Student: The target is a SpoIIAA-like protein from Betaproteobacteria: MSRFTLTEVTPSVPEGLRCRFLLADRAQTQRMTVLVVAFEGDYPDGSLGNNHGAFIATRTLHGLHAFGADCVVLDFRAMTYRWGNTLLQVFQDISQFMDSDGEPGAPPFPVLAVTSEKSRAAFLGLVTPNGRPVPPWHFDDIDAAIACGSRKAEEWLAS

The starting design is a 64-residue minibinder: GVTLEELINKYKKAEGGEDIHEVVELGKEYFEENGVDIEDLPEEYREILKKILSAVRFFERQEQ

Predicted structure:
């Protein structure tokens, strides 16, 4: 006889957003495992994006573990993102998982982002504090992001 | 200083499209004055404050 009542539940999968995992050729990335997680579709405005943000975060963390990634490039070039703050949780969640045991001053696990005209204005507004320059981990060119990610992965592993 | 109601209201406006970075700055001030012990707060406000604290910590790490 069970003490607790259990109800089977299934997490909702956000409609209209898809995810692909891609690995860069390690011969081209100094033998670093550079994971690209590519998102395609629509990120809903405002607070409607909570489930989509959770999807991005959890798929990214799943991929990081599954492929032993040394860095991750979040590819938002094919994702429409207009406004809202729920996407910020993705970076918070990844950092909380990957950086929780790091010493003060240790380099964070490398997370890079790539945008297009579909996402850039809103993304930069989200991640760029007032009066500060655009983050150096943001790119509009996937090749630049992969190269940067490879270099940051080397630094992160050597730390 | 920053009151809890002020911070919560600013966050709710950010969900409506206002600047999240003002929320982060107010959050820094609030947590400096009040600490990060949110266990005794109304449940609704605990979720919001967790999000604000996470954002504060994220942007503070970017400055290091």
């Amino acid at each position: 006889m069970s003490r607790f009542t259990l109800t089977e539940v299934t997490p909702s999968v956000p409609e209209g957003l898809r995810c692909r995992f891609l690995l860069a050729d390690r011969a081209q990335t100094q033998r670093m495992t550079v994971l690209v997680v590519a998102f395609e579709g629509d990120y809903p405005d405002g607070s409607l994006g909570n489930n989509h943000g959770a999807f991005i975060a959890t798929r990214t963390l799943h991929g990081l573990h599954a492929f032993g990634a040394d860095c991750v490039v979040l590819d938002f070039r094919a994702m429409t993102y207009r406004w809202g703050n729920t996407l910020l949780q993705v970076f918070q969640d990844i950092s909380q998982f990957m950086d929780s045991d790091g010493e003060p001053g240790a380099p964070p696990f490398p997370v890079l982002a790539v945008t297009s005209e579909k996402s850039r204005a809103a993304f930069l507004g989200l991640v760029t504090p007032n009066g500060r320059p655009v983050p150096p981990w943001h790119f509009d060119d996937i090749d630049a992001a992969i190269a940067c990610g490879s270099r940051k992965a080397e630094e992160w592993l050597a730390s | 200083g920053v009151t809890l109601e002020e911070l919560i209201n600013k966050y709710k406006k950010a969900e409506g499209g206002e600047d999240i970075h003002e929320v982060v700055e107010l959050g820094k001030e609030y947590f400096e004055e009040n600490g990060v012990d949110i266990e005794d707060l109304p449940e609704e406000y605990r979720e919001i404050l967790k999000k604000i604290l996470s954002a504060v910590r994220f942007f503070e790490r970017q400055e290091q």

How does it sit?

Tutor: Every structure and effect on binding here is computed, not measured. From the binder's helix 2, Ile20 rests against target Asn85, Asp19 hydrogen-bonds to Asn130, and His21 to the backbone of Gly125, Leu126 and Thr128. From helix 3, Phe58 and Phe59 cover a hydrophobic target patch of Leu88, Phe91, Val127, Pro129 and Trp137. Nearby, binder Ser54 meets target Gln92, Arg61 forms a salt bridge with Asp99, and Gln62 hydrogen-bonds to Trp137.

Student: Taking this as the parent, what does Ala55→Lys/Phe59→His do?

Tutor: The modelled interface deteriorates, and the variant cannot be placed reliably. Ala55 only grazes target Leu88 and Gln92, while Phe59 lies against Leu88, Val127 and Pro129. Both replacements bring polar groups to a greasy surface, which may be the cost.

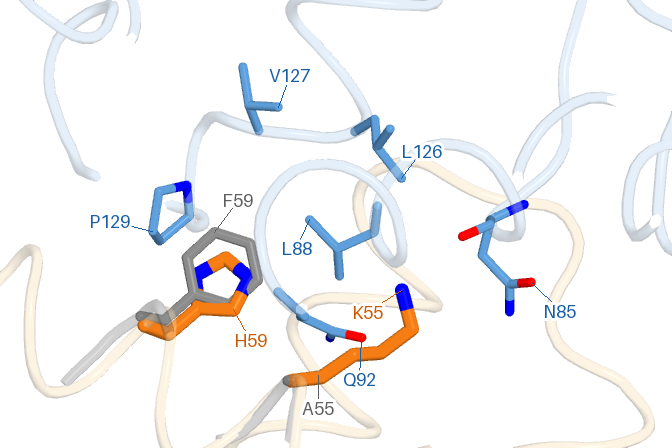
Phe59→His/Ala55→Lys laid onto the parent's pose near target Leu88, Gln92 and Val127, with old side chains gray, new ones orange and target residues blue. Here and below, any dashes link polar atoms that lie close in one sampled model; the description keeps to bonds found in a majority of the models.

Student: And Ile20→Met/Arg61→Ala?

Tutor: The modelled interface deteriorates, leaving the pose uncertain. Alanine cannot keep Arg61's salt bridge to target Asp99, and flexible methionine may sit less snugly against Asn85 than branched isoleucine. Either could be responsible.

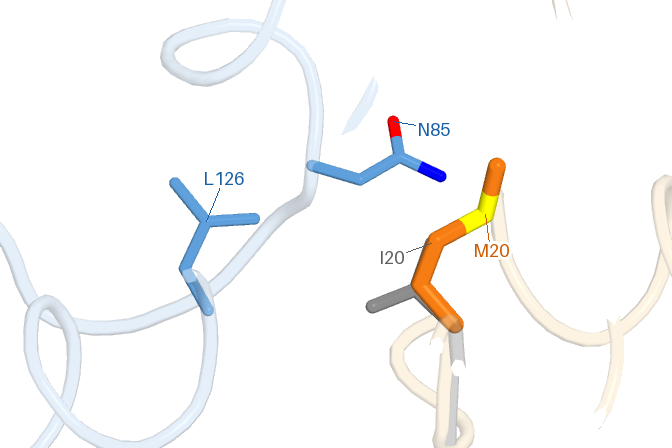
Ile20→Met beside target Asn85 and Leu126.

Student: What about His21→Lys/Ser54→Glu/Ala55→Met?

Tutor: These make the modelled interface deteriorate, with no dependable placement. His21's ring both hydrogen-bonds to the target's backbone and leans on Thr128 and Pro129, a geometry lysine is unlikely to copy. The other mutations add bulk near target Gln92.

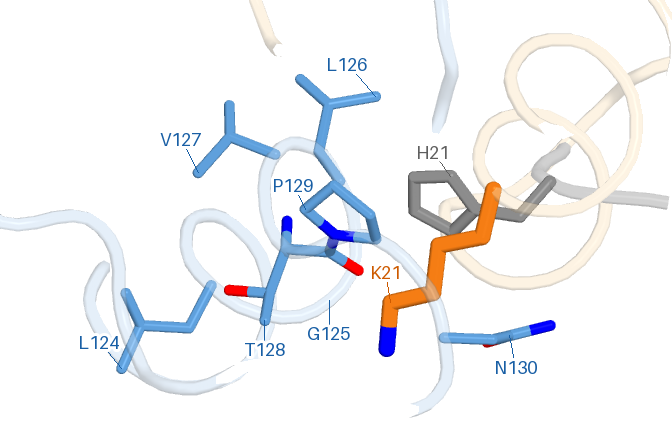
His21→Lys along the target stretch from Leu124 to Asn130.

Student: How does Glu15→Leu/Arg61→Phe/Gln64→Glu fare?

Tutor: The modelled interface deteriorates, and the docking becomes doubtful. In the parent, Glu15 skims target Ser47, Trp83 and Asn85, and the terminal Gln64 skims Gly105. Arg61's pairing with target Asp99 is the clearest thing removed, though its share is not isolated.

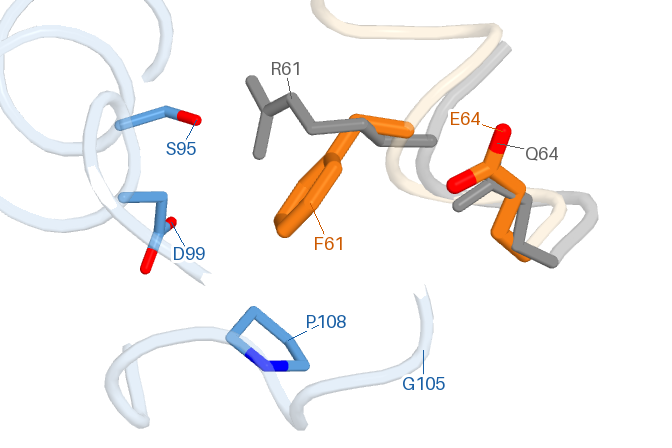
Arg61→Phe/Gln64→Glu near target Asp99, Gly105 and Pro108.

Student: What happens with Leu4→Lys/Gly17→Gln/Leu49→Ala?

Tutor: The modelled interface improves, and this variant becomes the parent. Positions 4 and 49 stay clear of the target. At the start of helix 2, Gly17 brushes target Trp83, whereas Gln17 brushes Asn85. The binder shifts: Glu15 gains a backbone-to-backbone hydrogen bond with target Asn85, Ile20 reaches Leu88, and Lys51 hydrogen-bonds to Gln89. It gives up the contacts of His21 with target Gly125, Ser54 with Gln92 and Phe58 with Leu88. The new seating probably matters, but no single mutation can be credited.

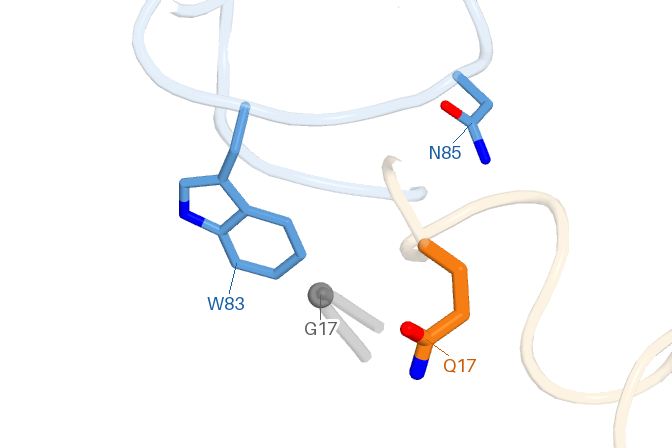
Gly17→Gln beside target Trp83 and Asn85.

Student: From that parent, what about Gln17→Gly/Ala55→Phe?

Tutor: The modelled interface deteriorates sharply, and no pose is trustworthy. Glycine removes a light touch on target Asn85 and may loosen the helix. Phenylalanine puts a large ring where alanine just meets target Leu88, so crowding is plausible.

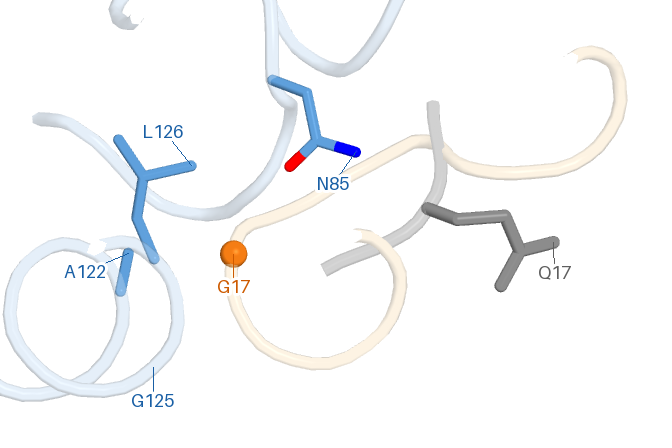
Gln17→Gly laid onto the parent's pose near target Asn85, Ala122 and Leu126.

Student: And Glu18→Leu/Phe58→Gln?

Tutor: There is a large deterioration in the modelled interface, with no convincing pose. Glu18 hardly reaches target Asn85, but the parent's Phe58 nestles against Phe91, Ile94, Ser95 and Val111. A polar amide is probably a poor substitute on that mostly nonpolar surface.

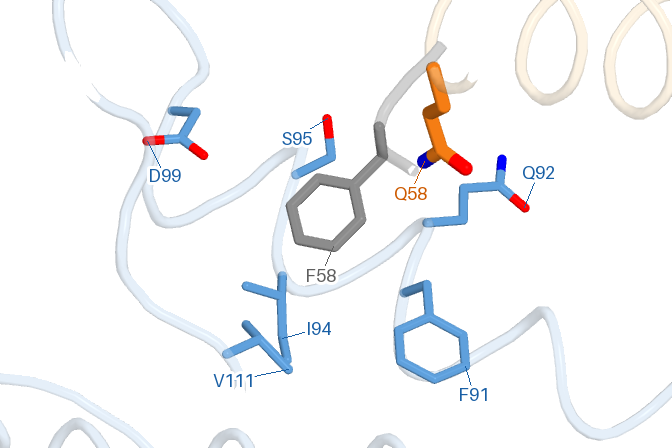
Phe58→Gln laid onto the parent's pose near target Phe91, Ile94 and Val111.

Student: What does Gln17→Gly/Glu22→Thr/Phe59→Leu give?

Tutor: The modelled interface deteriorates, although the binder still docks. Leu59 keeps phenylalanine's contacts with target Phe91, Val127 and Trp137 but loses Leu88. Gly17 grazes Trp83 and Asn85, and Thr22 hydrogen-bonds to target Asn130 as Asp19 lets go of it. Binder Glu15 loses its backbone bond to Asn85, and gains along helix 3, such as Ser54 bonding to target Ser95, apparently do not compensate. Since a pose survives, Gly17 alone probably does not explain the collapse seen alongside Phe55.

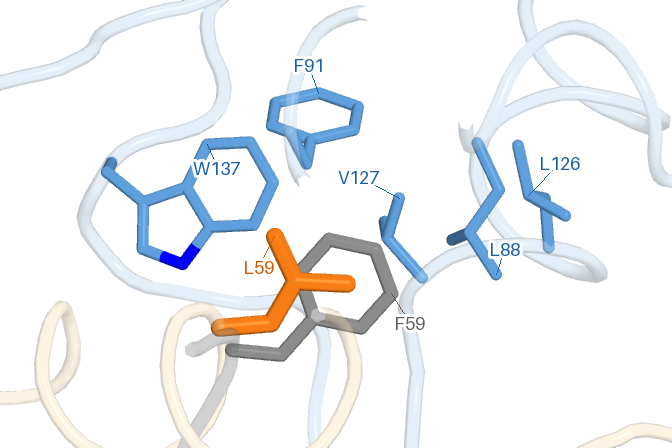
Phe59→Leu among target Leu88, Phe91, Val127 and Trp137.

Student: What about Glu18→Pro/Asp19→Glu/Phe59→Leu?

Tutor: Here the modelled interface deteriorates severely, and the binder has no clear position. Leu59 allows docking in the previous variant, so suspicion falls on its companions. Proline may distort the start of helix 2, and lengthening Asp19 may upset its hydrogen bond to target Asn130.

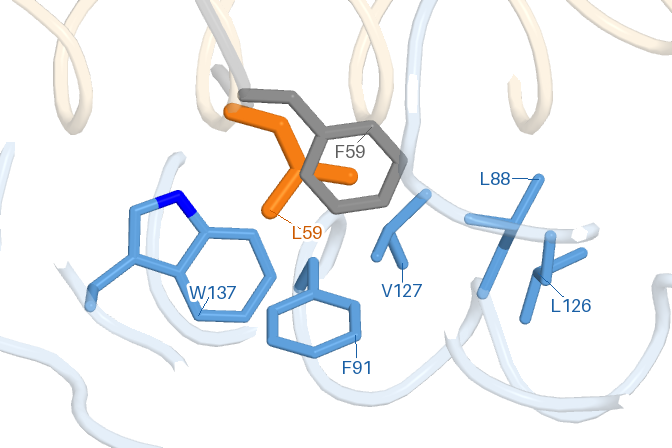
Phe59→Leu near target Leu88, Phe91 and Trp137.

Student: How about Ile20→Leu/Glu22→His/Glu63→Asp?

Tutor: The modelled interface deteriorates. Leu20 keeps target Leu88 but loses Asn85, and His22 loses a faint contact with Asn130. The shorter Asp63 stays against target Pro136 but trades the salt bridge with Arg132 for a hydrogen bond to Trp137. Binder Asp19 engages Asn130 more closely, while His21 loses its bond to Leu126. Even conservative swaps seem to alter reach enough to matter.

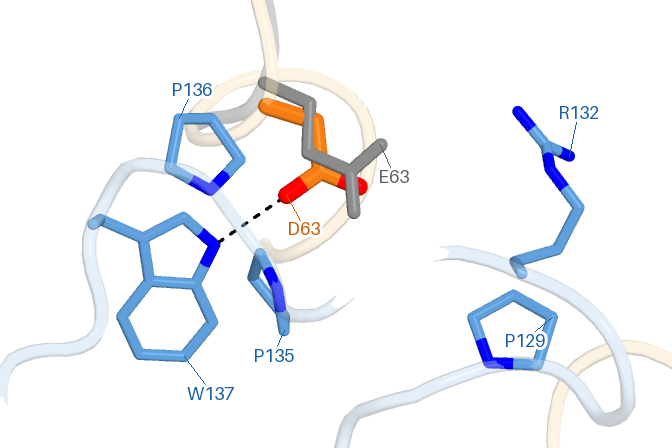
Glu63→Asp near target Arg132, Pro136 and Trp137.

Student: And Ile20→Leu/Ser54→Gly/Gln64→Met?

Tutor: The modelled interface deteriorates greatly, without a credible pose. Leu20 can dock, as just seen, and Ser54 and Gln64 make only glancing contacts, so contacts explain little. Glycine within helix 3 may destabilize the segment carrying both phenylalanines.

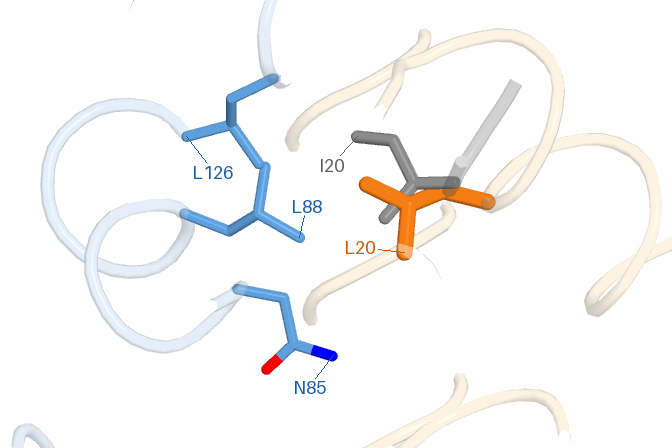
Ile20→Leu near target Asn85, Leu88 and Leu126.

Student: What comes of Ala14→Lys/Glu18→Val/Phe59→His?

Tutor: A steep deterioration of the modelled interface, with the placement unresolved. Histidine again replaces a nonpolar ring facing target Leu88, Phe91, Val127 and Trp137. The other mutations could disturb the turn near target Asn85, where Ala14's backbone forms a hydrogen bond and Glu18 makes light contact.

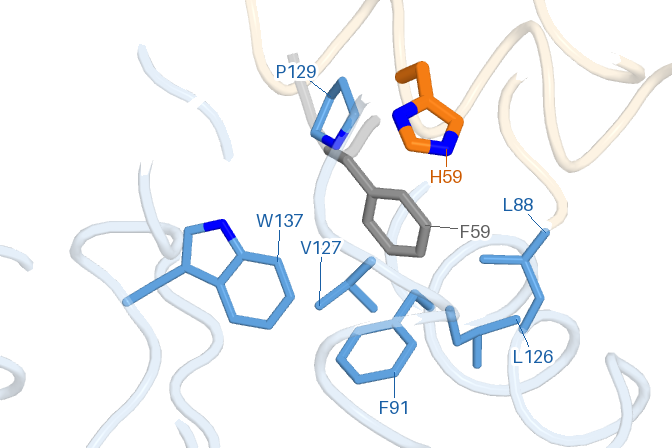
Phe59→His among target Leu88, Phe91, Val127 and Trp137.

Student: What about Ser54→Pro/Ala55→Leu/Phe58→Ile?

Tutor: The modelled interface deteriorates heavily, and no reliable pose emerges. Proline likely kinks helix 3, leucine adds bulk by target Leu88, and isoleucine lacks the flat ring that meets Phe91 and Ile94. Their effects cannot be separated.

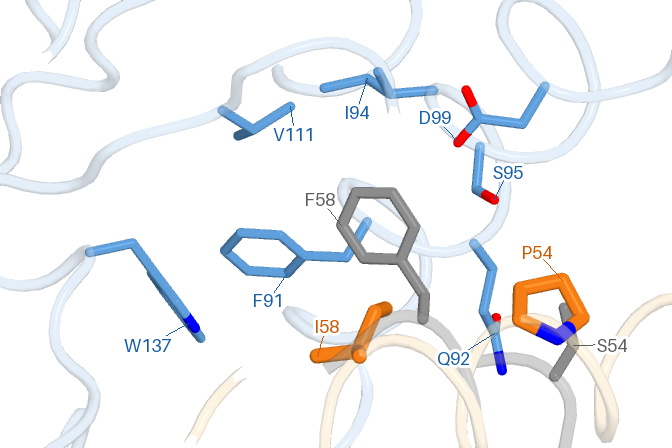
Phe58→Ile/Ser54→Pro near target Phe91, Gln92, Ile94 and Ser95.

Student: And His21→Asp/Lys51→Ser/Ser54→Glu?

Tutor: With these, the modelled interface deteriorates drastically and the pose is lost. Aspartate cannot donate hydrogen bonds as histidine can, and probably suits the backbone of target Leu126 and Thr128 poorly. Serine is likely too short to replace Lys51 against target Gln89 and Gln92, while Glu54 adds charge nearby.

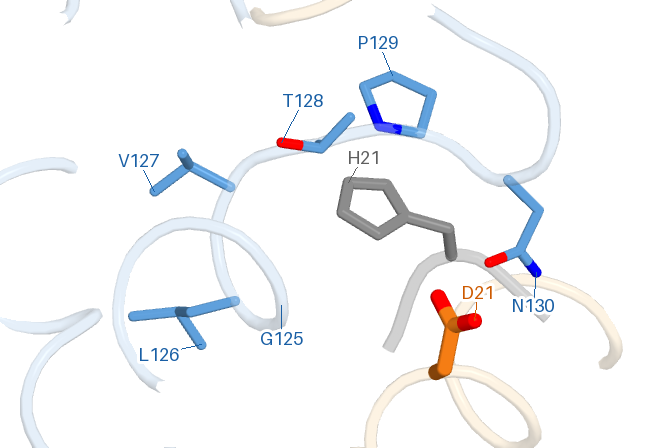
His21→Asp laid onto the parent's pose near target Leu126, Thr128 and Pro129.

Student: What does Glu32→Ala/Asp40→Asn/Tyr45→Glu do?

Tutor: The modelled interface improves, making this the new parent. None of these positions holds a lasting contact with the target, before or after, yet the pose shifts. Binder Gln17 now hydrogen-bonds to target Tyr81 and the backbone of Gly84, and Glu15's backbone gains a bond to Asn85. Binder Asp19, His21 and Lys51 release target Asn130, Thr128 and Gln89, respectively. The effect is presumably indirect, through the binder's shape or charge.

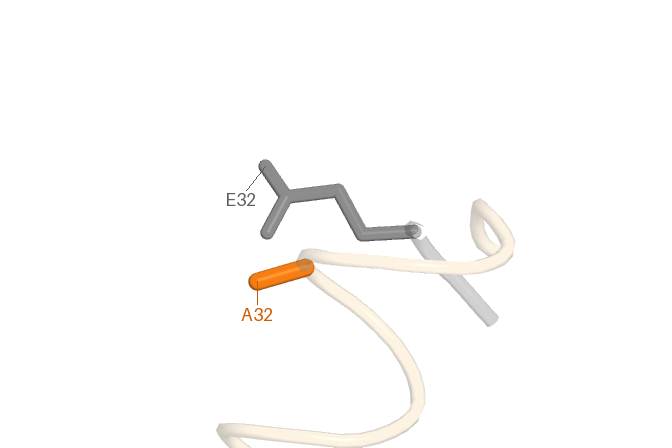
Glu32→Ala, with the old binder laid onto the new pose and no target residue close enough to draw.

Student: And Glu29→Gln/Lys50→Glu?

Tutor: The modelled interface improves greatly, and both mutations are kept. Neither position, in helices 2 and 3, engages the target before or after. Elsewhere, Glu15 hydrogen-bonds to the backbone of target Ser47, Gly16's backbone bonds to Asn85, and Phe58 gains Val127. The contacts do not reveal how the mutations cause this.

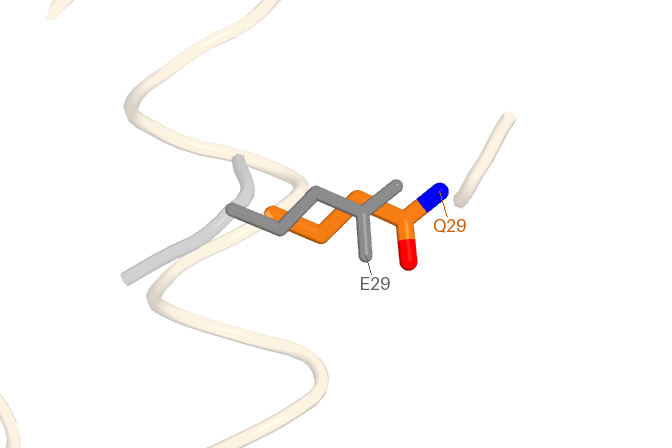
Glu29→Gln, with no target residue close enough to draw.

Student: Which design comes out best?

Tutor: That last variant, whose modelled interface is confident and much improved over the start: GVTKEELINKYKKAEGQEDIHEVVELGKQYFAENGVDIENLPEEEREIAEKILSAVRFFERQEQ

It carries Leu4→Lys/Gly17→Gln/Glu29→Gln/Glu32→Ala/Asp40→Asn/Tyr45→Glu/Leu49→Ala/Lys50→Glu. Of these positions, only 17 contacts the target directly.

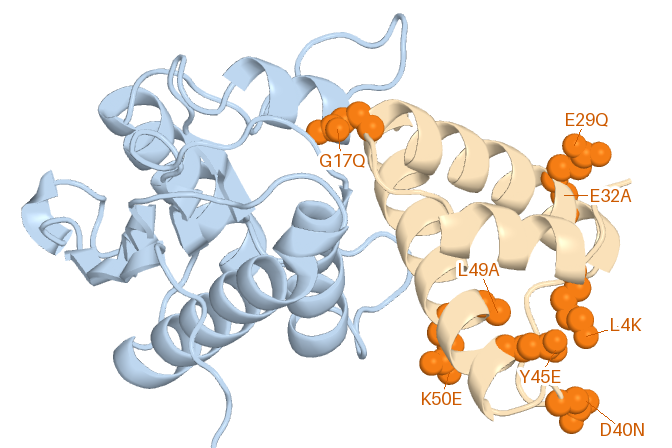
The final complex, with the target pale blue, the binder pale orange and side chains differing from the start as orange spheres.

Student: So what does this target want from a binder?

Tutor: The predictions favor phenylalanines at binder positions 58 and 59, covering target Leu88, Phe91, Val127, Pro129 and Trp137. They favor a turn at 14 to 16 that offers its backbone to target Asn85, with Ile20 alongside. Gln17 supplies an amide for target Tyr81 and the backbone of Gly84 and Ala122, and His21 bonds to the backbone of Gly125 and Leu126.

At the rim, the predictions favor a small Ser54 by target Gln92, Gln62 bonding to Trp137, and Glu63, long enough to pair with Arg132. Binder Arg61 ends up against target Pro108, so its initial salt bridge appears dispensable.

They disfavor polar or smaller replacements for the phenylalanines, charged replacements for His21, bulk at 55, and proline or glycine within helix 3, although all these were tried alongside other mutations. The predicted gains come with keeping the central contacts' side chains, adding glutamine at 17, and adjusting positions away from the interface.